The target is the response regulator FixJ from Zetaproteobacteria, or possibly a single domain of it. Its site is a mostly helical surface with adjoining loops, where methionines and other nonpolar side chains lie beside acidic ones.

Target sequence: MMFHVVDDSEMLREMLVDMIEIYDCNVMTFASASEYLEYVRSDAFKAPSAVLTDVHMPQMSGYEMMEQVLAIDPSIRFAILSGEPDIPARYQDKVCLFLGKPYTGDQIQNMIYIFKQCELNSASPATGEHRLCDRSMFNLPSSCSCPKDACN

Starting minibinder, 64 residues: PSPDLTPEQREILEELEEKARAIRARGPSPEDREEVIMLPMNYYFEHPQLSEEDVWELYKEFRM

Folding the sequences together gives this model.
Amino acid sequence: MMFHVVDDSEMLREMLVDMIEIYDCNVMTFASASEYLEYVRSDAFKAPSAVLTDVHMPQMSGYEMMEQVLAIDPSIRFAILSGEPDIPARYQDKVCLFLGKPYTGDQIQNMIYIFKQCELNSASPATGEHRLCDRSMFNLPSSCSCPKDACN
Amino acid sequence: PSPDLTPEQREILEELEEKARAIRARGPSPEDREEVIMLPMNYYFEHPQLSEEDVWELYKEFRM
């Protein structure tokens, strides 16, 4: 599985890389939304299993970046990393997972596990994959279709 | 490390360093790798008086 990490904090970005690699997943990193969009629009782009993005980045938020990426490829799954308590209403149907700061290693592990399960369980067309997670928050509610042990 | 650390900041970073060094001494198991990665991140989130730069410099030292 391949993850794309977009975060302007070098420390948080590299810590996420190291965590993801423990779980035998591949990862590409991007320091800004514009850098990621340049890659997404290039001939070299390869769709990831999920994009992990910070919200507060210079010039363009992670939510604004997500909208532009989804306009290009609506099948891409997004996990939002935010210090805000909630997803703004206009983005709720687009976000597969929400990881509130401060987050823990267990929450990162559960996020990776959920995306692995979403890929295994869906075996679905591209349009079904982000719908599977679009109602999901990290520490998912009991109504979520993802396994409960992935949540806690 | 920053030369302008307060005594409180220095104590927290020394505690972090001591714990990181102890985990590394146990070896490079997957569980130990996760613990050594998350330890600095937890300190950064739990101690708002610490700068990202101070934690990052320490993290780079213990990165596996």
């Amino acid at each position: 599985m391949m993850f794309h990490v977009v975060d302007d904090s070098e420390m948080l970005r590299e810590m996420l890389v190291d965590m993801i690699e423990i779980y035998d997943c591949n990862v590409m990193t991007f320091a800004s939304a514009s850098e990621y969009l340049e890659y997404v629009r290039s001939d070299a782009f390869k769709a990831p299993s999920a994009v992990l993005t910070d919200v507060h980045m210079p010039q363009m938020s992670g939510y604004e970046m997500m909208e532009q990426v989804l306009a290009i490829d609506p099948s891409i799954r997004f996990a939002i990393l935010s210090g805000e308590p909630d997803i703004p209403a206009r983005y709720q149907d687009k976000v597969c997972l929400f990881l509130g700061k401060p987050y823990t290693g267990d929450q990162i592990q559960n996020m990776i596990y959920i995306f692995k399960q979403c890929e295994l369980n869906s075996a679905s067309p591209a349009t079904g994959e982000h719908r599977l997670c679009d109602r999901s928050m990290f520490n998912l509610p009991s109504s979520c279709s993802c396994p409960k042990d992935a949540c806690n | 490390p920053s030369p302008d650390l307060t005594p409180e900041q220095r104590e927290i970073l020394e505690e972090l360093e001591e714990k990181a060094r102890a985990i590394r001494a146990r070896g490079p198991s997957p569980e130990d790798r996760e613990e050594v990665i998350m330890l600095p991140m937890n300190y950064y989130f739990e101690h708002p008086q610490l700068s990202e730069e101070d934690v990052w410099e320490l993290y780079k030292e213990f990165r596996m």

All structures and outcomes here are computed by a predictive model, not measured, and real binding may differ.

The binder's second helix lies against target M11, M15, M19 and I22 and the loop around P102. Its third helix and tail meet the target stretch from S9 to D18. Each design makes replacements in the running best, initially this starting binder.

The first design combines R33→H, P40→R and F45→H in the second helix. Binder R33 rests on target I22, P40 grazes target M15, and F45 lies against target P102. Predicted binding is far worse, and the starting binder stays. The model finds no reliable placement, so neither a contact nor a single replacement can be blamed.

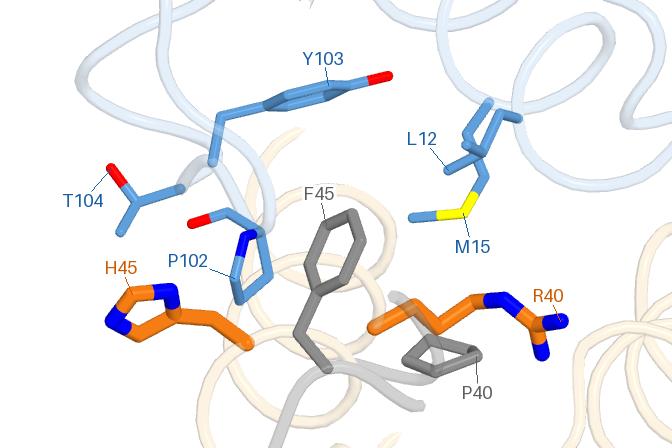
F45→H and P40→R, with old side chains in gray, new ones in orange, and target L12, M15, P102, Y103 and T104 in blue. Here and below, any dashes link polar atoms that lie close in one sampled model; some don't hold up in repeat predictions, and the text doesn't count them.

Next come E18→R, M41→L and S51→A. Binder M41, in the second helix, touches target M15 and Y103; the others have no steady target partner. The modelled interaction gets stronger, and all three replacements enter the running best. L41 keeps target M15, while R18 and A51 stay out of contact. The less flexible leucine may suit this nonpolar patch, though its effect is not isolated.

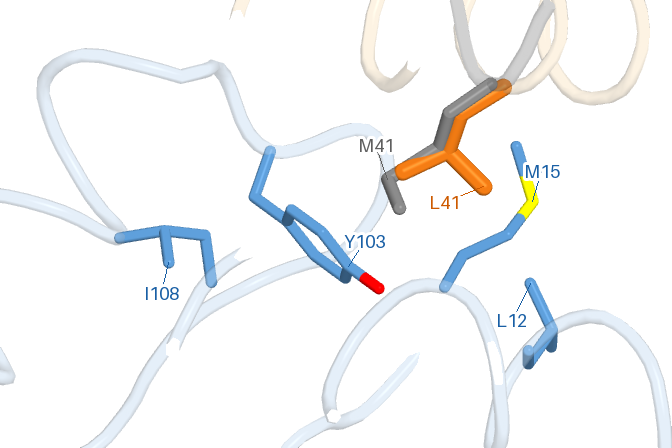
M41→L beside target L12, M15, Y103 and I108.

E34→D and R63→K both preserve charge. Binder E34 touches target M19 and hydrogen-bonds to Y23, near the acidic D106; binder R63, in the tail, forms salt bridges with target E14 and D18. This design is predicted to bind far worse and is dropped. D34 only brushes target I22 and G105, and K63 bridges to D18 alone. Side-chain reach and shape probably matter beyond charge.

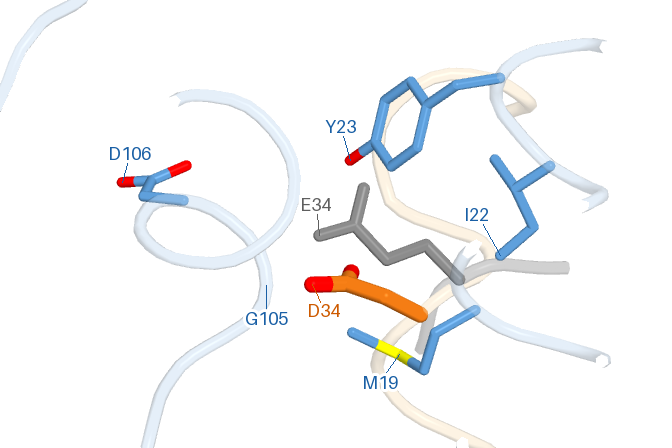
E34→D with target M19, I22, Y23, G105 and D106.

N42→D alters a second-helix residue that skims target Y103, while R63→E reverses the charge facing target E14 and D18. The modelled interaction becomes much weaker. D42 still skims Y103, but E63 puts a negative charge near D18. Repulsion in place of salt bridges is the likeliest cause.

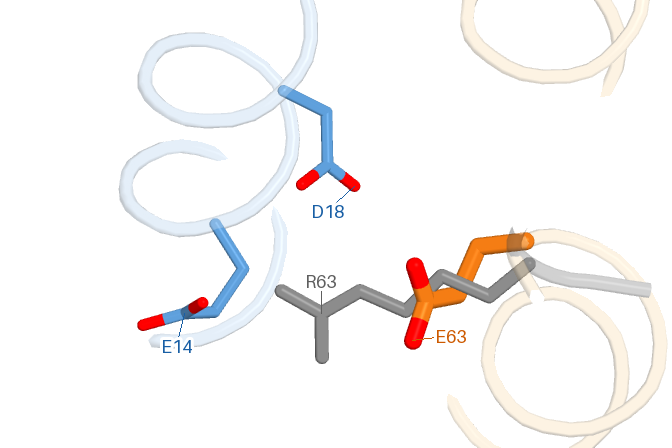
R63→E opposite target E14 and D18.

Another design joins R33→K, N42→G and R63→I, at positions meeting target I22, Y103 (lightly) and the E14 and D18 pair, respectively. It is predicted to bind much worse. K33 and I63 make only glancing contact, and G42 makes no steady one. Isoleucine cannot form salt bridges, which plausibly accounts for part of the loss.

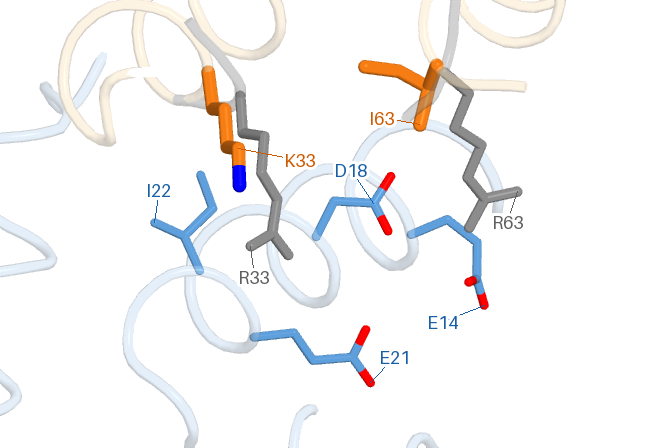
R63→I and R33→K with target E14, D18, E21 and I22.

P40→A replaces a proline that, in the running best, sits against target M15. The modelled interaction gets much stronger, and A40 is carried forward. Alanine itself hardly reaches M15, but binder L41 gains target P102, and binder E34 no longer lies close to target D106. Proline lacks the backbone hydrogen used in helical bonding, so removing it may let the second helix settle better.

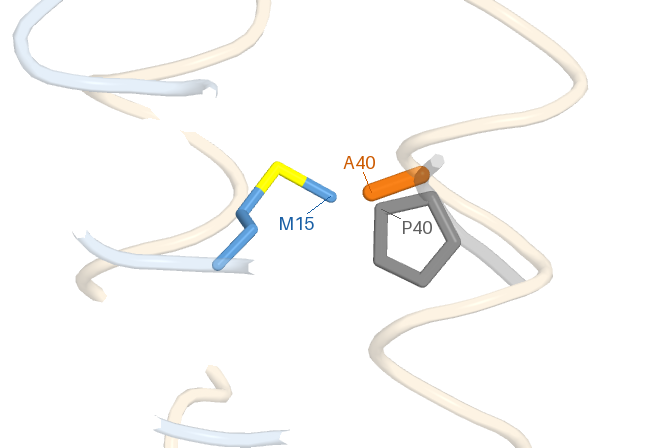
P40→A next to target M15.

D4→N removes a charge from the binder's opening loop, which has no steady target contact at this position. Predicted binding is far worse, so D4 stays. N4 also lacks a partner, while binder M38 loses target M19, L41 loses target P102, and F45 gains target Y103. The contacts do not explain how so distant a replacement acts.

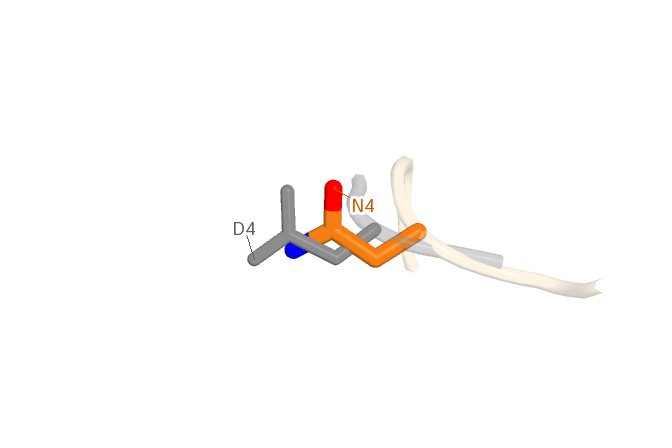
D4→N, with the old binder laid onto the new pose and no target residue close enough to draw.

In the third helix, E52→I replaces a glutamate that hydrogen-bonds to target S9 and leans on M11. The modelled interaction weakens sharply. I52 keeps M11 but cannot make the hydrogen bond, and binder E34 and M38 shift from target M19 toward Q109. The bond to S9 may help hold the whole binder in register.

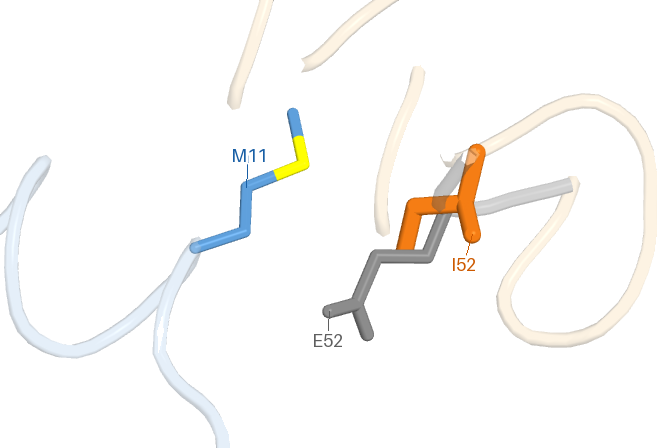
E52→I near target M11, with the old binder laid onto the new pose.

Y59→R exchanges a third-helix tyrosine that covers target M15 and hydrogen-bonds to D18. The design is predicted to bind far worse, with no dependable placement. Although arginine could pair with an acid, the ring's combination of nonpolar surface and hydroxyl is probably hard to replace.

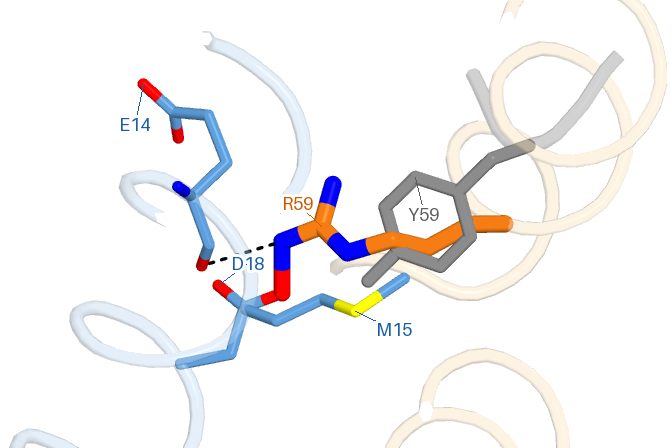
Y59→R with target E14, M15 and D18.

E34→M and I37→T come together. Binder E34 meets target M19 and Y23, and binder I37 lies across target M15, D18 and M19. Predicted binding is about the same, and the running best stands. M34 trades the hydrogen bond for packing against target M19, I22, Y23 and G105, while T37 loses D18. Gains and losses may cancel.

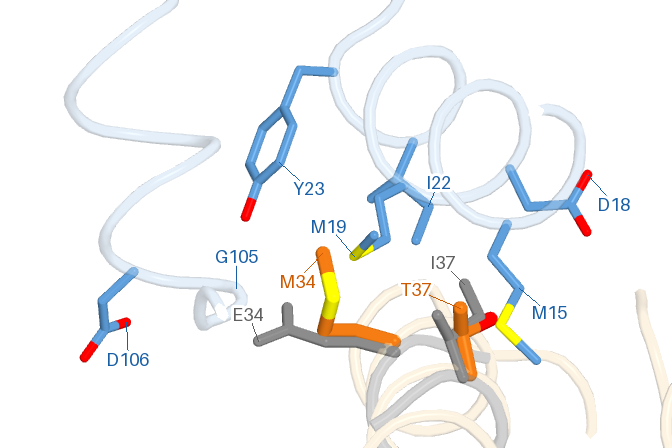
E34→M and I37→T among target M15, D18, M19, I22, Y23 and G105.

A40→R puts a long, charged side chain where alanine just reaches target M15. The modelled interaction is much weaker, and the binder cannot be placed with confidence. Both designs carrying R40 fare this way, suggesting that the position tolerates bulk or charge poorly.

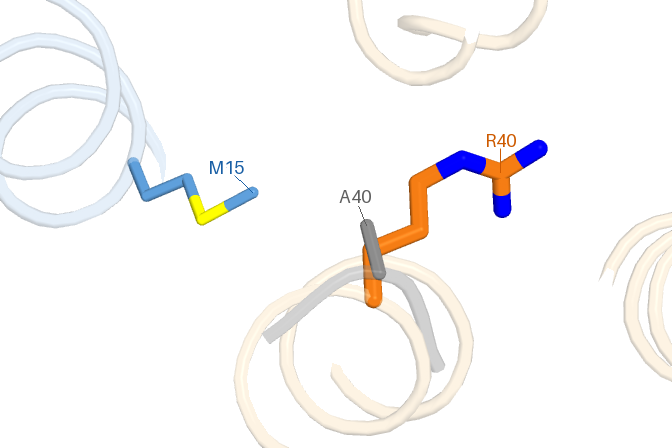
A40→R beside target M15.

W56→F and E61→K alter the third helix. Binder W56 lies on target E10, M11 and E14 and hydrogen-bonds to E10; binder E61 has no steady partner. The modelled interaction is essentially unchanged, and neither replacement is kept. F56 retains the packing without the bond, and K61 stays out of contact, so an aromatic ring may suffice at 56.

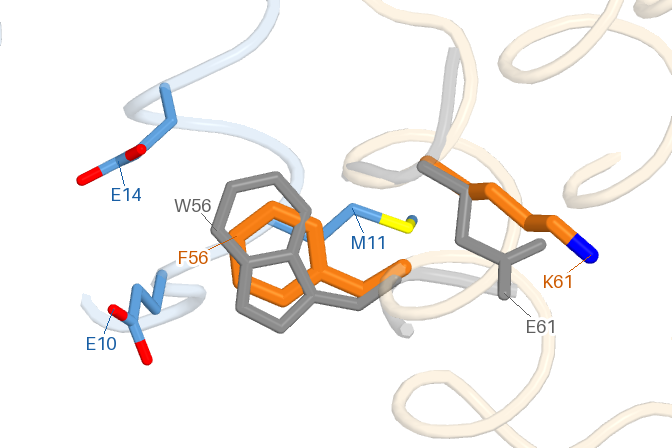
W56→F and E61→K with target E10, M11 and E14.

P1→M and D32→N affect the chain's start and the second helix, at positions without steady target contact. This design is predicted to bind better and becomes the running best. Neither new residue engages the target, so the contacts leave the gain unexplained.

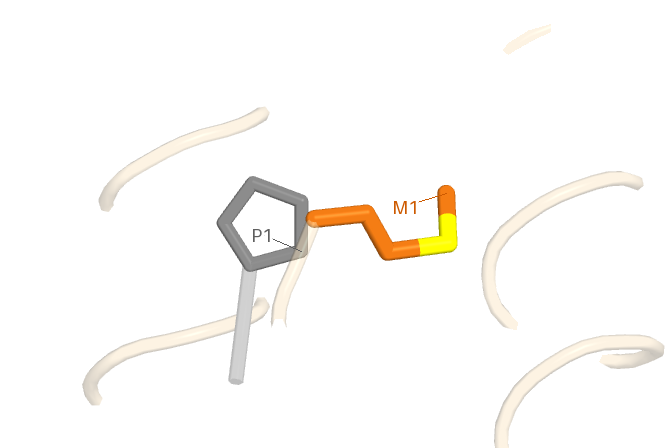
P1→M, with no target residue near enough to draw.

R33→I, M38→T and F45→V introduce beta-branched side chains. Binder R33 touches target I22, M38 touches target M19 and T104, and F45 now spans target L12, K101 and P102. The modelled interaction gets weaker. I33 keeps I22, but T38 only grazes the target and V45 holds P102 alone. The shorter side chains probably leave the interface underfilled.

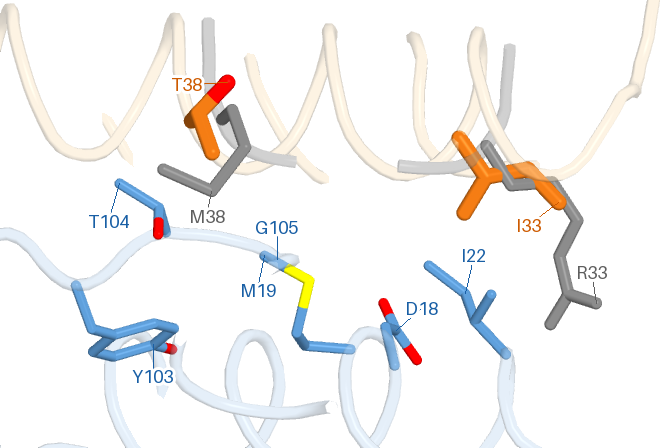
M38→T and R33→I near target M19, I22, Y103 and T104.

Y44→Q, F45→W and R63→H follow. Binder Y44 covers target M11 and L12, F45 reaches target L12, K101 and P102, and R63 pairs with target E14 and D18. Predicted binding is much worse. Q44 and W45 both lose L12, and H63 scarcely reaches D18. Lost packing and lost salt bridges may both contribute.

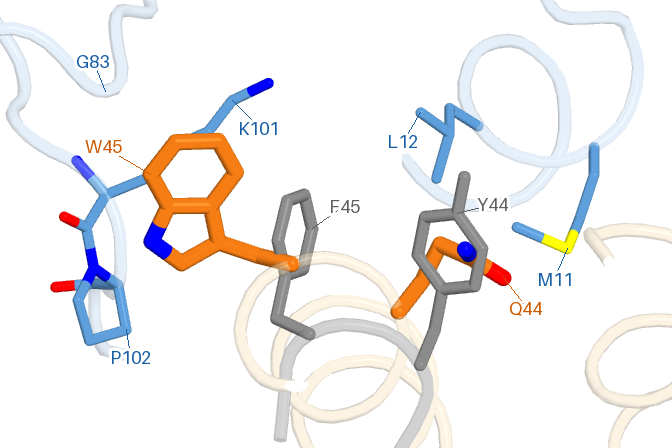
F45→W and Y44→Q with target M11, L12, K101 and P102.

L41→Y and N42→D change neighbors: binder L41 contacts target M15, P102 and Y103, while N42 brushes P102. Predicted binding holds about level, and the running best is retained. Y41 adds target L12 and a hydrogen bond to the Y103 backbone, while D42 has no steady partner. Position 41 seems to have room for a ring, though D42 could mask a benefit.

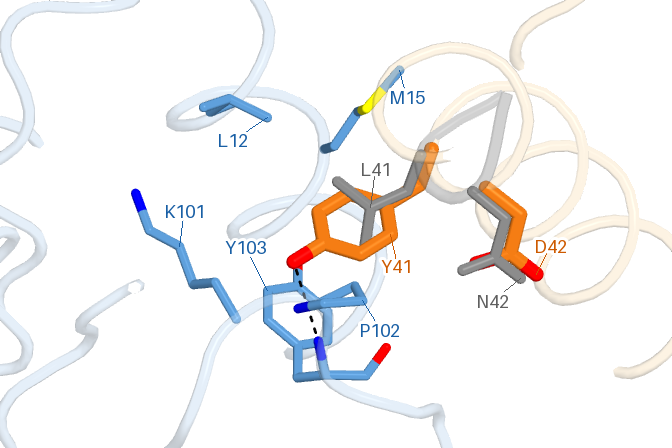
L41→Y and N42→D beside target L12, M15, P102 and Y103.

M38→A trims the side chain resting on target M19 and T104, and Y59→L replaces the one meeting target M15 and D18. The modelled interaction weakens greatly. No trustworthy placement emerges, as in the earlier design lacking Y59, although the loss of methionine may also matter.

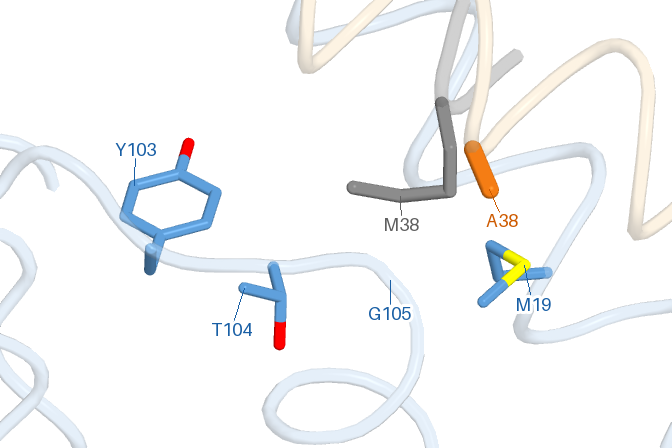
M38→A with target M19, Y103, T104 and G105.

I37→R and Y44→K add positive charges where binder I37 touches target D18 and M19 and binder Y44 touches target M11 and L12. The design is predicted to bind far worse. R37 lies on target M15 and M19 without a salt bridge, K44 keeps the tyrosine's partners, and binder E34 loses target M19 and Y23. Placing charges against nonpolar surface probably carries a cost in shed water.

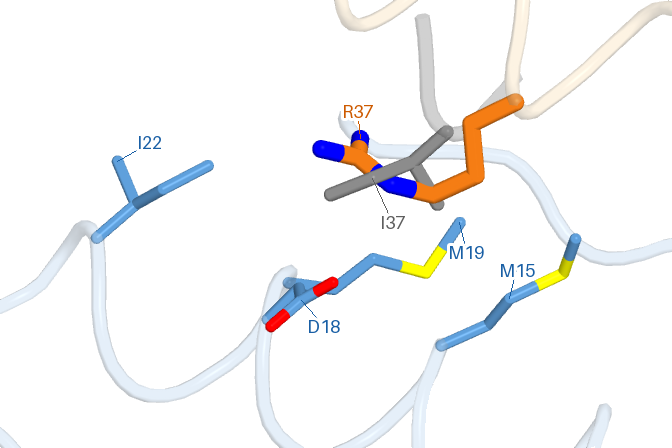
I37→R among target M15, D18, M19 and I22.

The best design overall carries P1→M, E18→R, D32→N, P40→A, M41→L and S51→A. It is predicted to bind far better than the start, and its interface is modelled with confidence.

Its sequence: MSPDLTPEQREILEELERKARAIRARGPSPENREEVIMLALNYYFEHPQLAEEDVWELYKEFRM

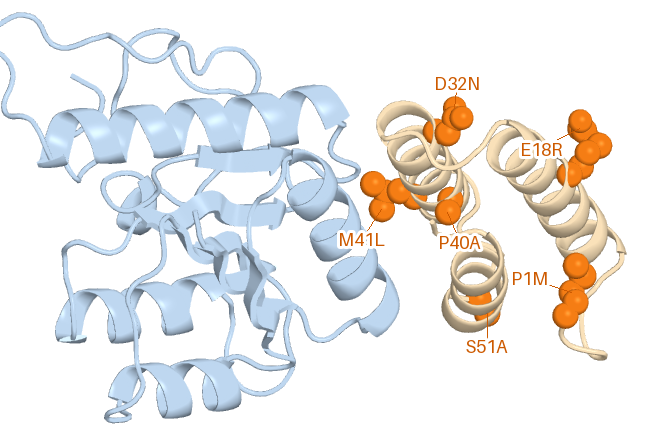
The whole final complex, with the target pale blue, the binder pale orange, and side chains that differ from the start as orange spheres.

For this target, the predictions favor a nonpolar core with polar anchors around it. Binder I37, M38, L41, Y44, F45 and V55 cover target M11, L12, M15, M19 and the loop around P102, so these positions call for substantial hydrophobic or aromatic side chains. Binder R33 rests on target I22, and either tryptophan or phenylalanine appears to serve at 56. Position 40 favors the small, helix-forming alanine, the only gain traced to a single replacement.

The favored anchors are binder E52 to target S9, Y59 to target D18, and R63 to target E14 and D18. Every design replacing R63 is predicted to bind far worse, though each carries other replacements too. Binder position 34 seems to need a long side chain that reaches target M19 and Y23. The predictions disfavor proline or arginine at 40, new charges against the methionines, and shortened side chains at 38 and 45. They also favor keeping binder D4, a reminder that residues outside the interface can matter.